A phenylalanine amid other aromatic rings, with lysines and aspartates nearby, marks the binding site on the target, a cold-shock domain (CSD) protein from unclassified Candidatus Bathyarchaeota. The binder is a nanobody, numbered sequentially rather than by an antibody scheme. All structures and outcomes here are computed, and none has been confirmed by experiment.

Target sequence: MKGKIAKYFSFKGYGFIDIEGSEDDIFFHSSSYPAISTPEVNTQVEFKVIETPKGKEATEITIVTTDKAEA

Starting nanobody, the first lead: QVQLVESGGGLVQAGGSLRLSCAASGNNSKYSDMGWYRQTPGSQRELVATILVLYGRFAGNTNYVDSVKGRFTISGDNAKNTVYLQMSSLKPEDTAVYYCNLEVFLPGGRPDYDYWGQGTQVTVSS

Modelled complex:
């Protein structure tokens, strides 16, 4: 699934992703974001959606980069 | 429509304890958090502690300002829609008006919006 970071609250350690092609958003915790990076608003991401008893959550988040040159 | 009812403030000696309560009603949001902010005269409101609310239930993700870590504990009671702030080892610098907050997170980059309680005074005497 693809989207972009809509909101991130660094003090609280969570944020929300705008889902591509949808008006819906999804919660993520910073622990699901790449540890070497800080979430920044408008960063393009790919992620998986898991169902929890409390609702949907984004996990396994990766930052979308430009196409790599083929070697 | 959303209402926040605070209680539990008062006067306490340094080293003492208080428990603040905030009962919420009318929150139908998908994503929100609740928490406590405090304010002294002449200053901006300072975040004290927050607890995440997902689909109307307390999720257990909590955050604290450094000055209260280890002394204050935020928790929630899903059955009563009530958030608590257990305040221990109180210091004179904890003296402030404490405000319950509900912040609603809207999708699509829309601005979040807040509901505030009327505030409860906490006074810590030396």
């Amino acid at each position: 699934m693809k989207g972009k970071i809509a909101k991130y609250f660094s003090f609280k350690g969570y944020g929300f992703i705008d889902i591509e092609g949808s008006e819906d958003d999804i919660f993520f915790h910073s622990s699901s974001y790449p540890a070497i990076s800080t979430p920044e608003v408008n960063t393009q991401v790919e992620f998986k959606v898991i169902e929890t008893p409390k609702g949907k959550e984004a996990t396994e988040i990766t930052i979308v980069t430009t196409d790599k040159a083929e070697a | 429509q959303v209402q926040l009812v605070e209680s539990g403030g008062g006067l306490v000696q340094a080293g003492g304890s208080l428990r603040l309560s905030c009962a919420a009603s009318g929150n139908n949001s998908k994503y929100s958090d609740m928490g406590w902010y405090r304010q002294t005269p002449g200053s901006q409101r300072e975040l004290v502690a927050t607890i995440l609310v997902l689909y109307g239930r307390f999720a257990g993700n909590t955050n604290y300002v450094d000055s209260v870590k280890g002394r204050f504990t935020i928790s929630g009671d899903n059955a009563k829609n009530t958030v608590y702030l257990q305040m221990s080892s109180l210091k004179p610098e904890d003296t402030a008006v404490y405000y319950c907050n509900l912040e609603v997170f809207l999708p699509g980059g829309r601005p979040d919006y807040d509901y505030w309680g009327q505030g409860t005074q906490v006074t810590v005497s030396s």

At the outset, the binder's Tyr31, Leu52, Leu54 and Phe105 cover an aromatic patch formed by target Phe9, Tyr14, Phe16 and Phe27, while its CDR3 backbone hydrogen-bonds to target Lys7 and Asp18.

Is the predicted effect of Y31H, P107R and D112N on affinity enhancing, neutral or detrimental?

Result: Enhancing, and this design becomes the current lead. In CDR3, Pro107 rested against target Asp25, whereas Arg107 forms a salt bridge with target Asp18 and hydrogen-bonds to the backbone of Ser22 and Glu23. In CDR1, His31 packs less widely than tyrosine but keeps target Phe16 and bonds to the Asp25 backbone. Asn112 still lies against target Lys7, without the former salt bridge. Arginine plausibly suits this acidic edge, though no edit is tested alone.

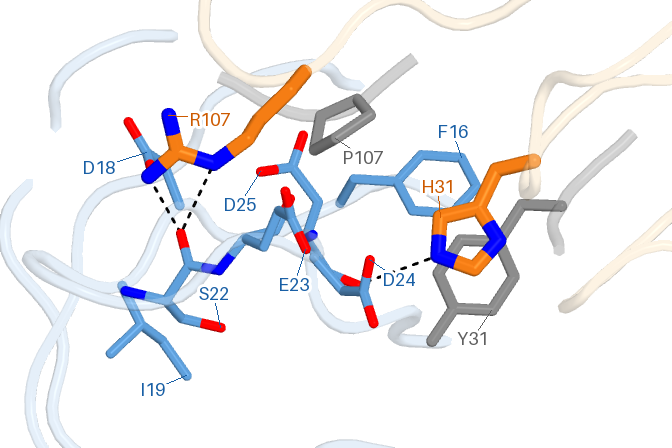
P107R and Y31H near target Phe16, Asp18, Glu23 and Asp25, with old side chains gray, new ones orange and target residues blue. Dashes in these pictures mark polar contacts in a single prediction; some don't hold up in repeat predictions, and the text doesn't count them.

How should a design with F105L and R107S rank against the current lead in predicted binding?

Result: Far below it, with no reliable pose. Phe105 spanned target Lys7, Phe9, Tyr14 and Phe16. Leucine may cover that surface poorly, and serine cannot replace the Arg107 salt bridge.

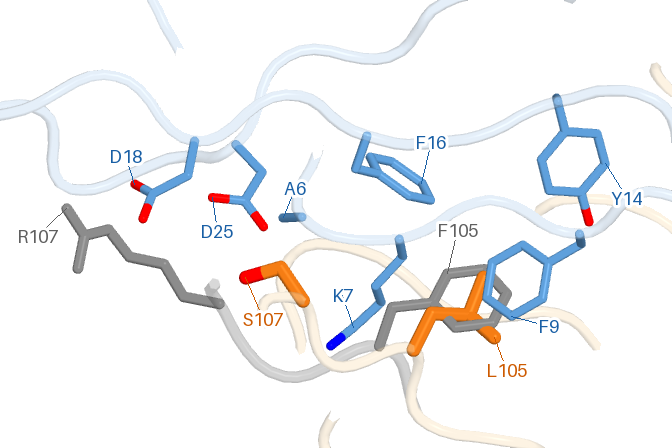
R107S and F105L, laid onto the earlier pose, near target Phe9, Tyr14, Phe16 and Asp18.

What happens to predicted affinity when E103L and L106R enter CDR3?

Result: It rises, and both edits carry forward. Leu103 gives up the glutamate's salt bridge and only grazes target Lys12. Arg106 keeps the backbone hydrogen bond that leucine made to target Lys7. These contacts do not explain the gain.

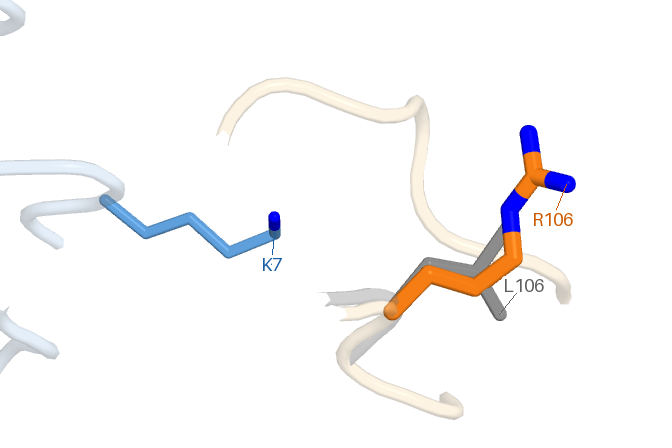
L106R beside target Lys7.

Compared with the current lead, do L52Y and G109L improve predicted binding?

Result: No, it declines sharply, and no dependable pose emerges. Leu52 in CDR2 nestled against target Tyr14 and Phe27, where tyrosine may be too large. Gly109 hardly met target Lys7, but its flexibility may help CDR3 bend.

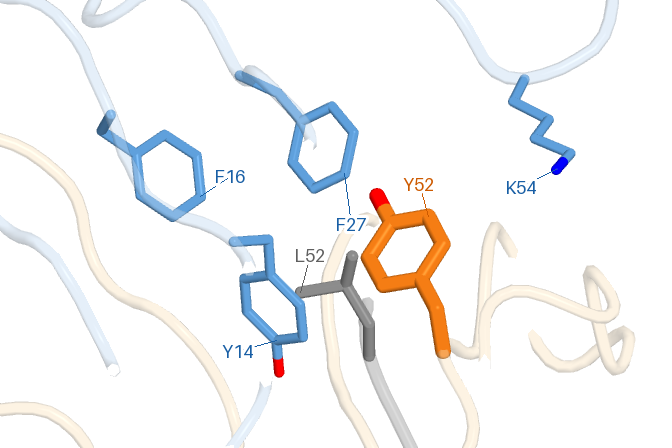
L52Y near target Tyr14 and Phe27.

Are K30L and Y55V together predicted to be enhancing, neutral or detrimental?

Result: Strongly detrimental. Leu30 in CDR1 still touches target Asp24 but cannot form the lysine's salt bridge. In CDR2, Tyr55 lay against target Gly55, whereas the shorter valine just brushes Lys54. Either loss could matter.

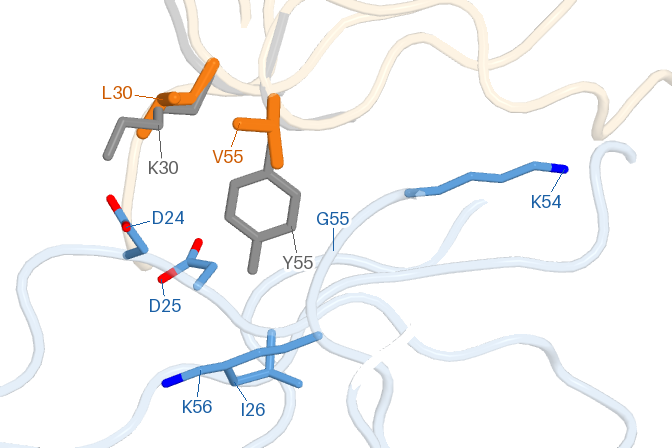
Y55V and K30L near target Asp24, Lys54 and Gly55.

Where does a design with L54F and G109N rank in predicted binding?

Result: Below the current lead. Leu54 touched target Phe16 and Phe27, while Phe54 trades the first for target Lys54 and Gly55. Asn109 gains a hydrogen bond to target Asn42, but the binder's His31 loses its hydrogen bond, and its Ala59 and Asn61 let go of target Lys54. The larger ring may displace its neighbours.

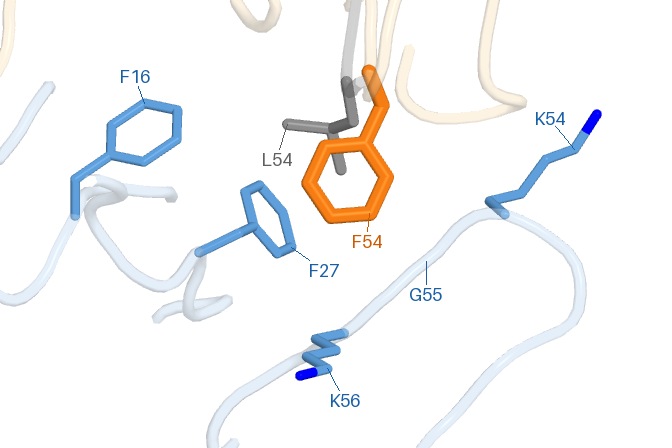
L54F among target Phe16, Phe27, Lys54 and Gly55.

How does predicted affinity respond to R106Y and G108Y?

Result: It falls. Tyr106 preserves the backbone bond to target Lys7. Gly108 bonded through its backbone to target Lys7 and Asp25, and Tyr108 keeps only the latter, although it reaches target Lys4, Ala6, Asp18 and Asn42. The added surface may not make up for a disturbed loop.

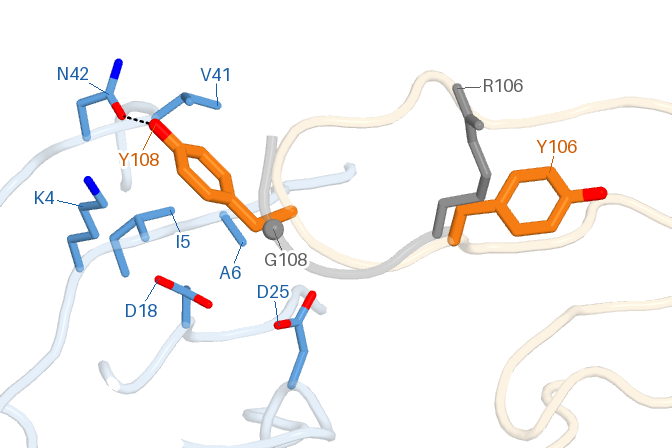
G108Y and R106Y near target Lys4, Ala6, Asp18 and Asn42.

Is binding predicted to improve with L54I, R107G and G108S?

Result: No, it drops steeply, leaving no trustworthy pose. Glycine at 107 removes the side chain that paired with target Asp18. Serine may constrain the backbone at 108, and isoleucine may fit target Phe16 and Phe27 less well than Leu54.

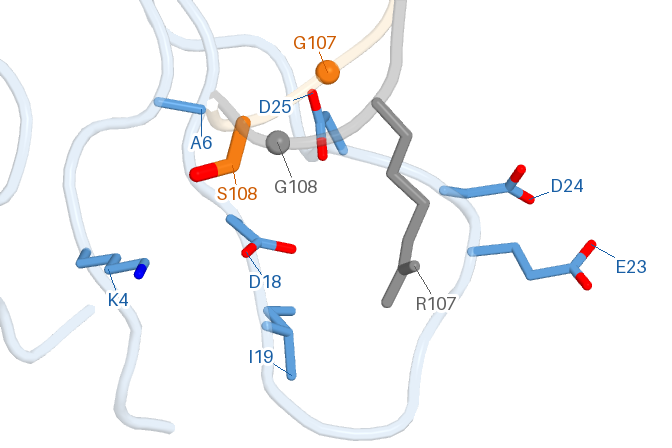
R107G and G108S near target Asp18, Glu23 and Asp25.

How would you classify the predicted effect of D33F, L52E and R107W?

Result: Strongly detrimental, and the binder cannot be placed with confidence. Asp33 in CDR1 paired with target Lys12 and hydrogen-bonded to Tyr14, which phenylalanine cannot do. Glu52 brings charge to a greasy contact, and Trp107 lacks the charge that matched target Asp18. Any of these could contribute.

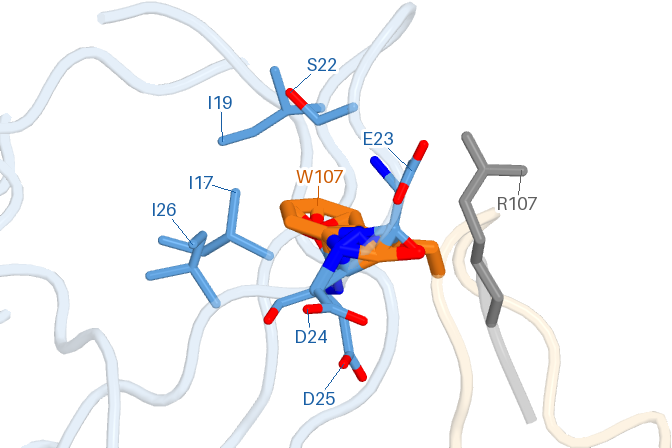
R107W near target Ser22, Glu23 and Asp25.

Where do F105I and R107L place the binder relative to the current lead?

Result: Far below it in predicted binding. Ile105 holds target Phe9 and Phe16 but loses Lys7 and Tyr14. Leu107 leans on target Lys7, Phe16 and Asp25 instead of pairing with Asp18, and the binder's Gly108 loses its backbone bonds. New polar contacts from binder Lys30, His31 and Asn112 apparently fail to compensate.

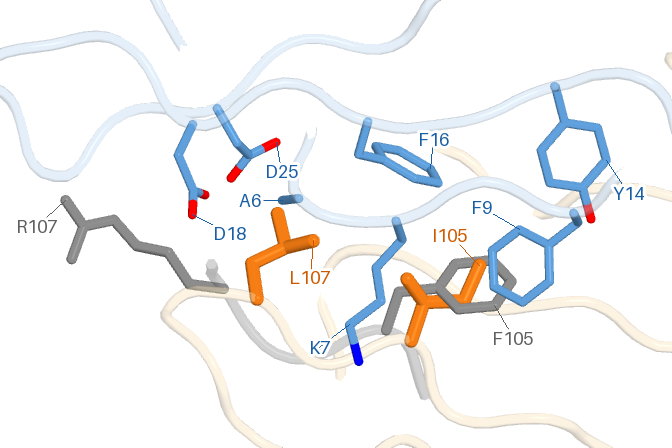
R107L and F105I near target Lys7, Phe9, Phe16 and Asp25.

What becomes of predicted affinity with V53I and D114H?

Result: It rises, making this design the current lead. Neither position 53 in CDR2 nor 114 in CDR3 touches the target consistently, before or after. An indirect effect on loop shape or charge is possible, but the contacts offer no explanation.

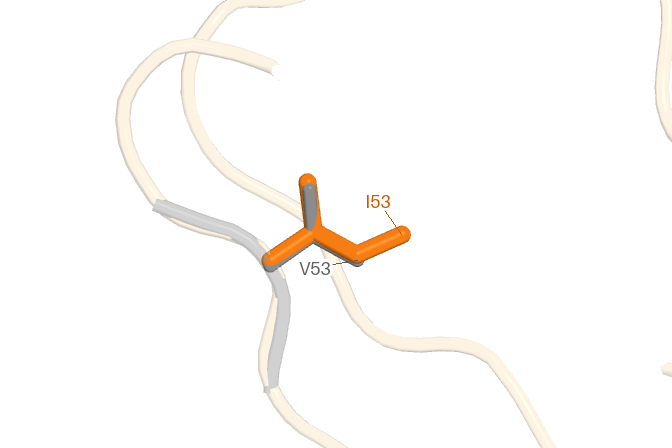
V53I, with no target residue close enough to be drawn.

Does a design with F105L, G108V and N112K improve on the current lead?

Result: No, predicted binding declines greatly, with no credible pose. Leu105 removes a ring from the aromatic patch, Val108 may strain the backbone that bonded to target Lys7 and Asp25, and Lys112 puts positive charge where asparagine met that same lysine.

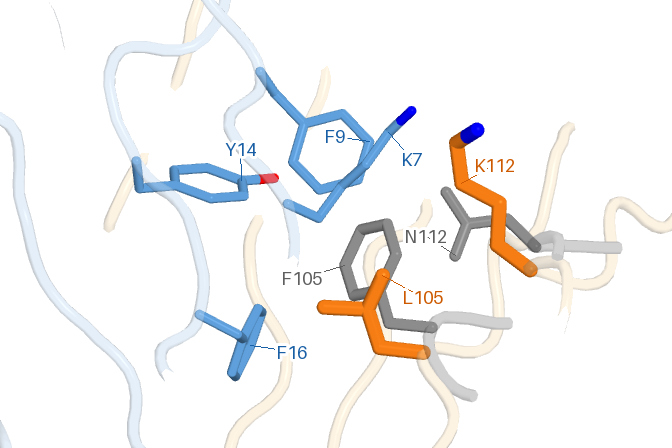
F105L and N112K near target Lys7, Phe9, Tyr14 and Phe16.

Are G108R, G109A and N112R expected to enhance affinity, leave it alone or harm it?

Result: They harm it severely. Neither replacement for glycine makes a lasting contact, and Arg112 sits close to target Lys7, probably repelling it. The backbone bonds from binder positions 106, 108 and 110 to that lysine vanish, and Phe105 loses target Tyr14, although Leu103 gains target Phe9.

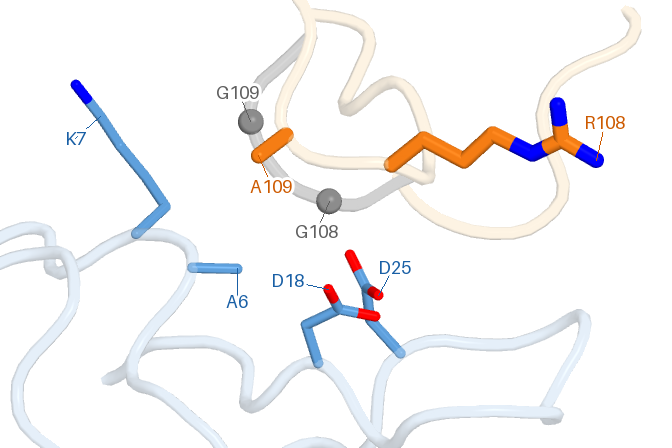
G108R and G109A near target Lys7, Asp18 and Asp25.

How does a design with H31F and L52V rank in predicted binding?

Result: Far below the current lead, without a convincing pose. Phenylalanine lacks the ring nitrogens that let His31 bond to the target's Asp25 backbone, and valine offers less reach than Leu52 toward target Tyr14 and Phe27.

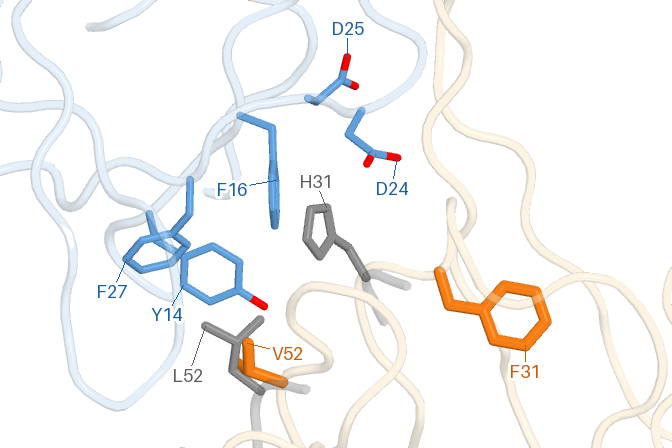
L52V and H31F near target Tyr14, Phe16, Asp25 and Phe27.

What do G108Y and N112V do to predicted affinity?

Result: It falls a long way. Val112 packs against target Lys7 and adds Phe9, but Tyr108 loses the glycine's backbone bonds and merely skims target Asp18, Ser22 and Asp25. The binder's Arg107 also loses its salt bridge, suggesting a shifted loop.

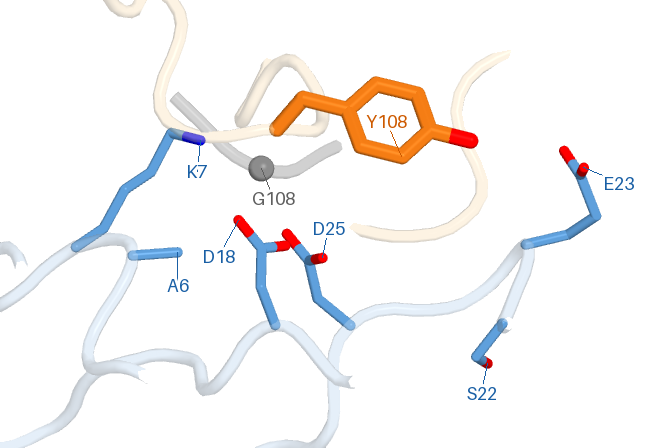
G108Y near target Asp18, Ser22 and Asp25.

Compared with the current lead, do L52V and G109M improve predicted binding?

Result: No, it declines. Val52 retains target Tyr14 and Phe27, so valine alone may not explain the earlier collapse alongside H31F. Met109 reaches beyond glycine to target Ala6, Val41 and Asn42. However, the binder loses the Arg107 salt bridge, along with Thr50 packing and an Asn63 hydrogen bond at target Lys12.

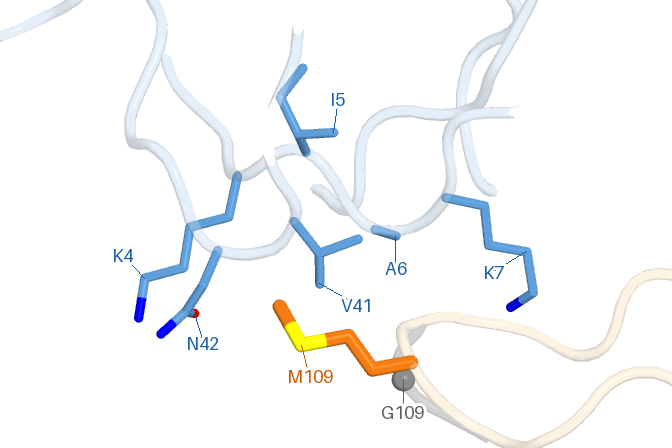
G109M near target Ala6, Val41 and Asn42.

The best design overall carries Y31H, V53I, E103L, L106R, P107R, D112N and D114H. It is predicted to bind far better than the start, with moderate confidence in the modelled interface.

Final sequence: QVQLVESGGGLVQAGGSLRLSCAASGNNSKHSDMGWYRQTPGSQRELVATILILYGRFAGNTNYVDSVKGRFTISGDNAKNTVYLQMSSLKPEDTAVYYCNLLVFRRGGRPNYHYWGQGTQVTVSS

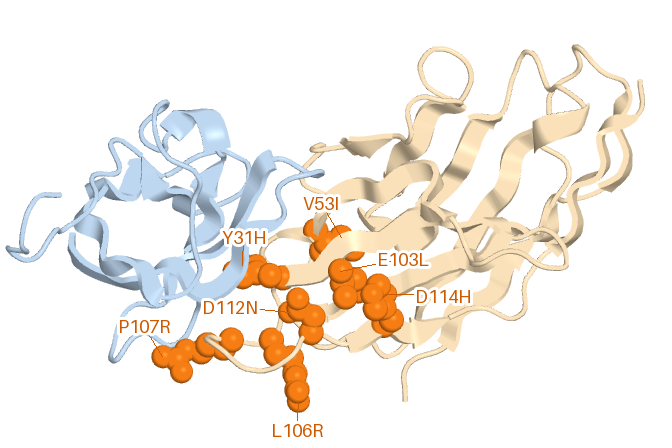
The final complex, with the target pale blue, the binder pale orange and side chains that differ from the start as orange spheres.

Because the edits come in groups, preferences at single positions remain inferences. The predictions favor covering the target's aromatic patch with phenylalanine at binder position 105 and leucines at 52 and 54, with Tyr55 against target Gly55. Around this core they favor complementary polar groups: binder Arg107 for target Asp18, Lys30 for Asp24, His31 for the Asp25 backbone, and Asp33 for Lys12 and Tyr14. The framework's Leu47 and Asn63 hold target Phe11 throughout the start and final designs.

At target Lys7, the predictions favor backbone hydrogen bonds from binder positions 106, 108 and 110, glycines at 108 and 109, and a neutral asparagine at 112. They argue against positive charge at 112, an aliphatic side chain at 105, removing Arg107, and replacing the loop's glycines, even when a larger residue reaches new target surface.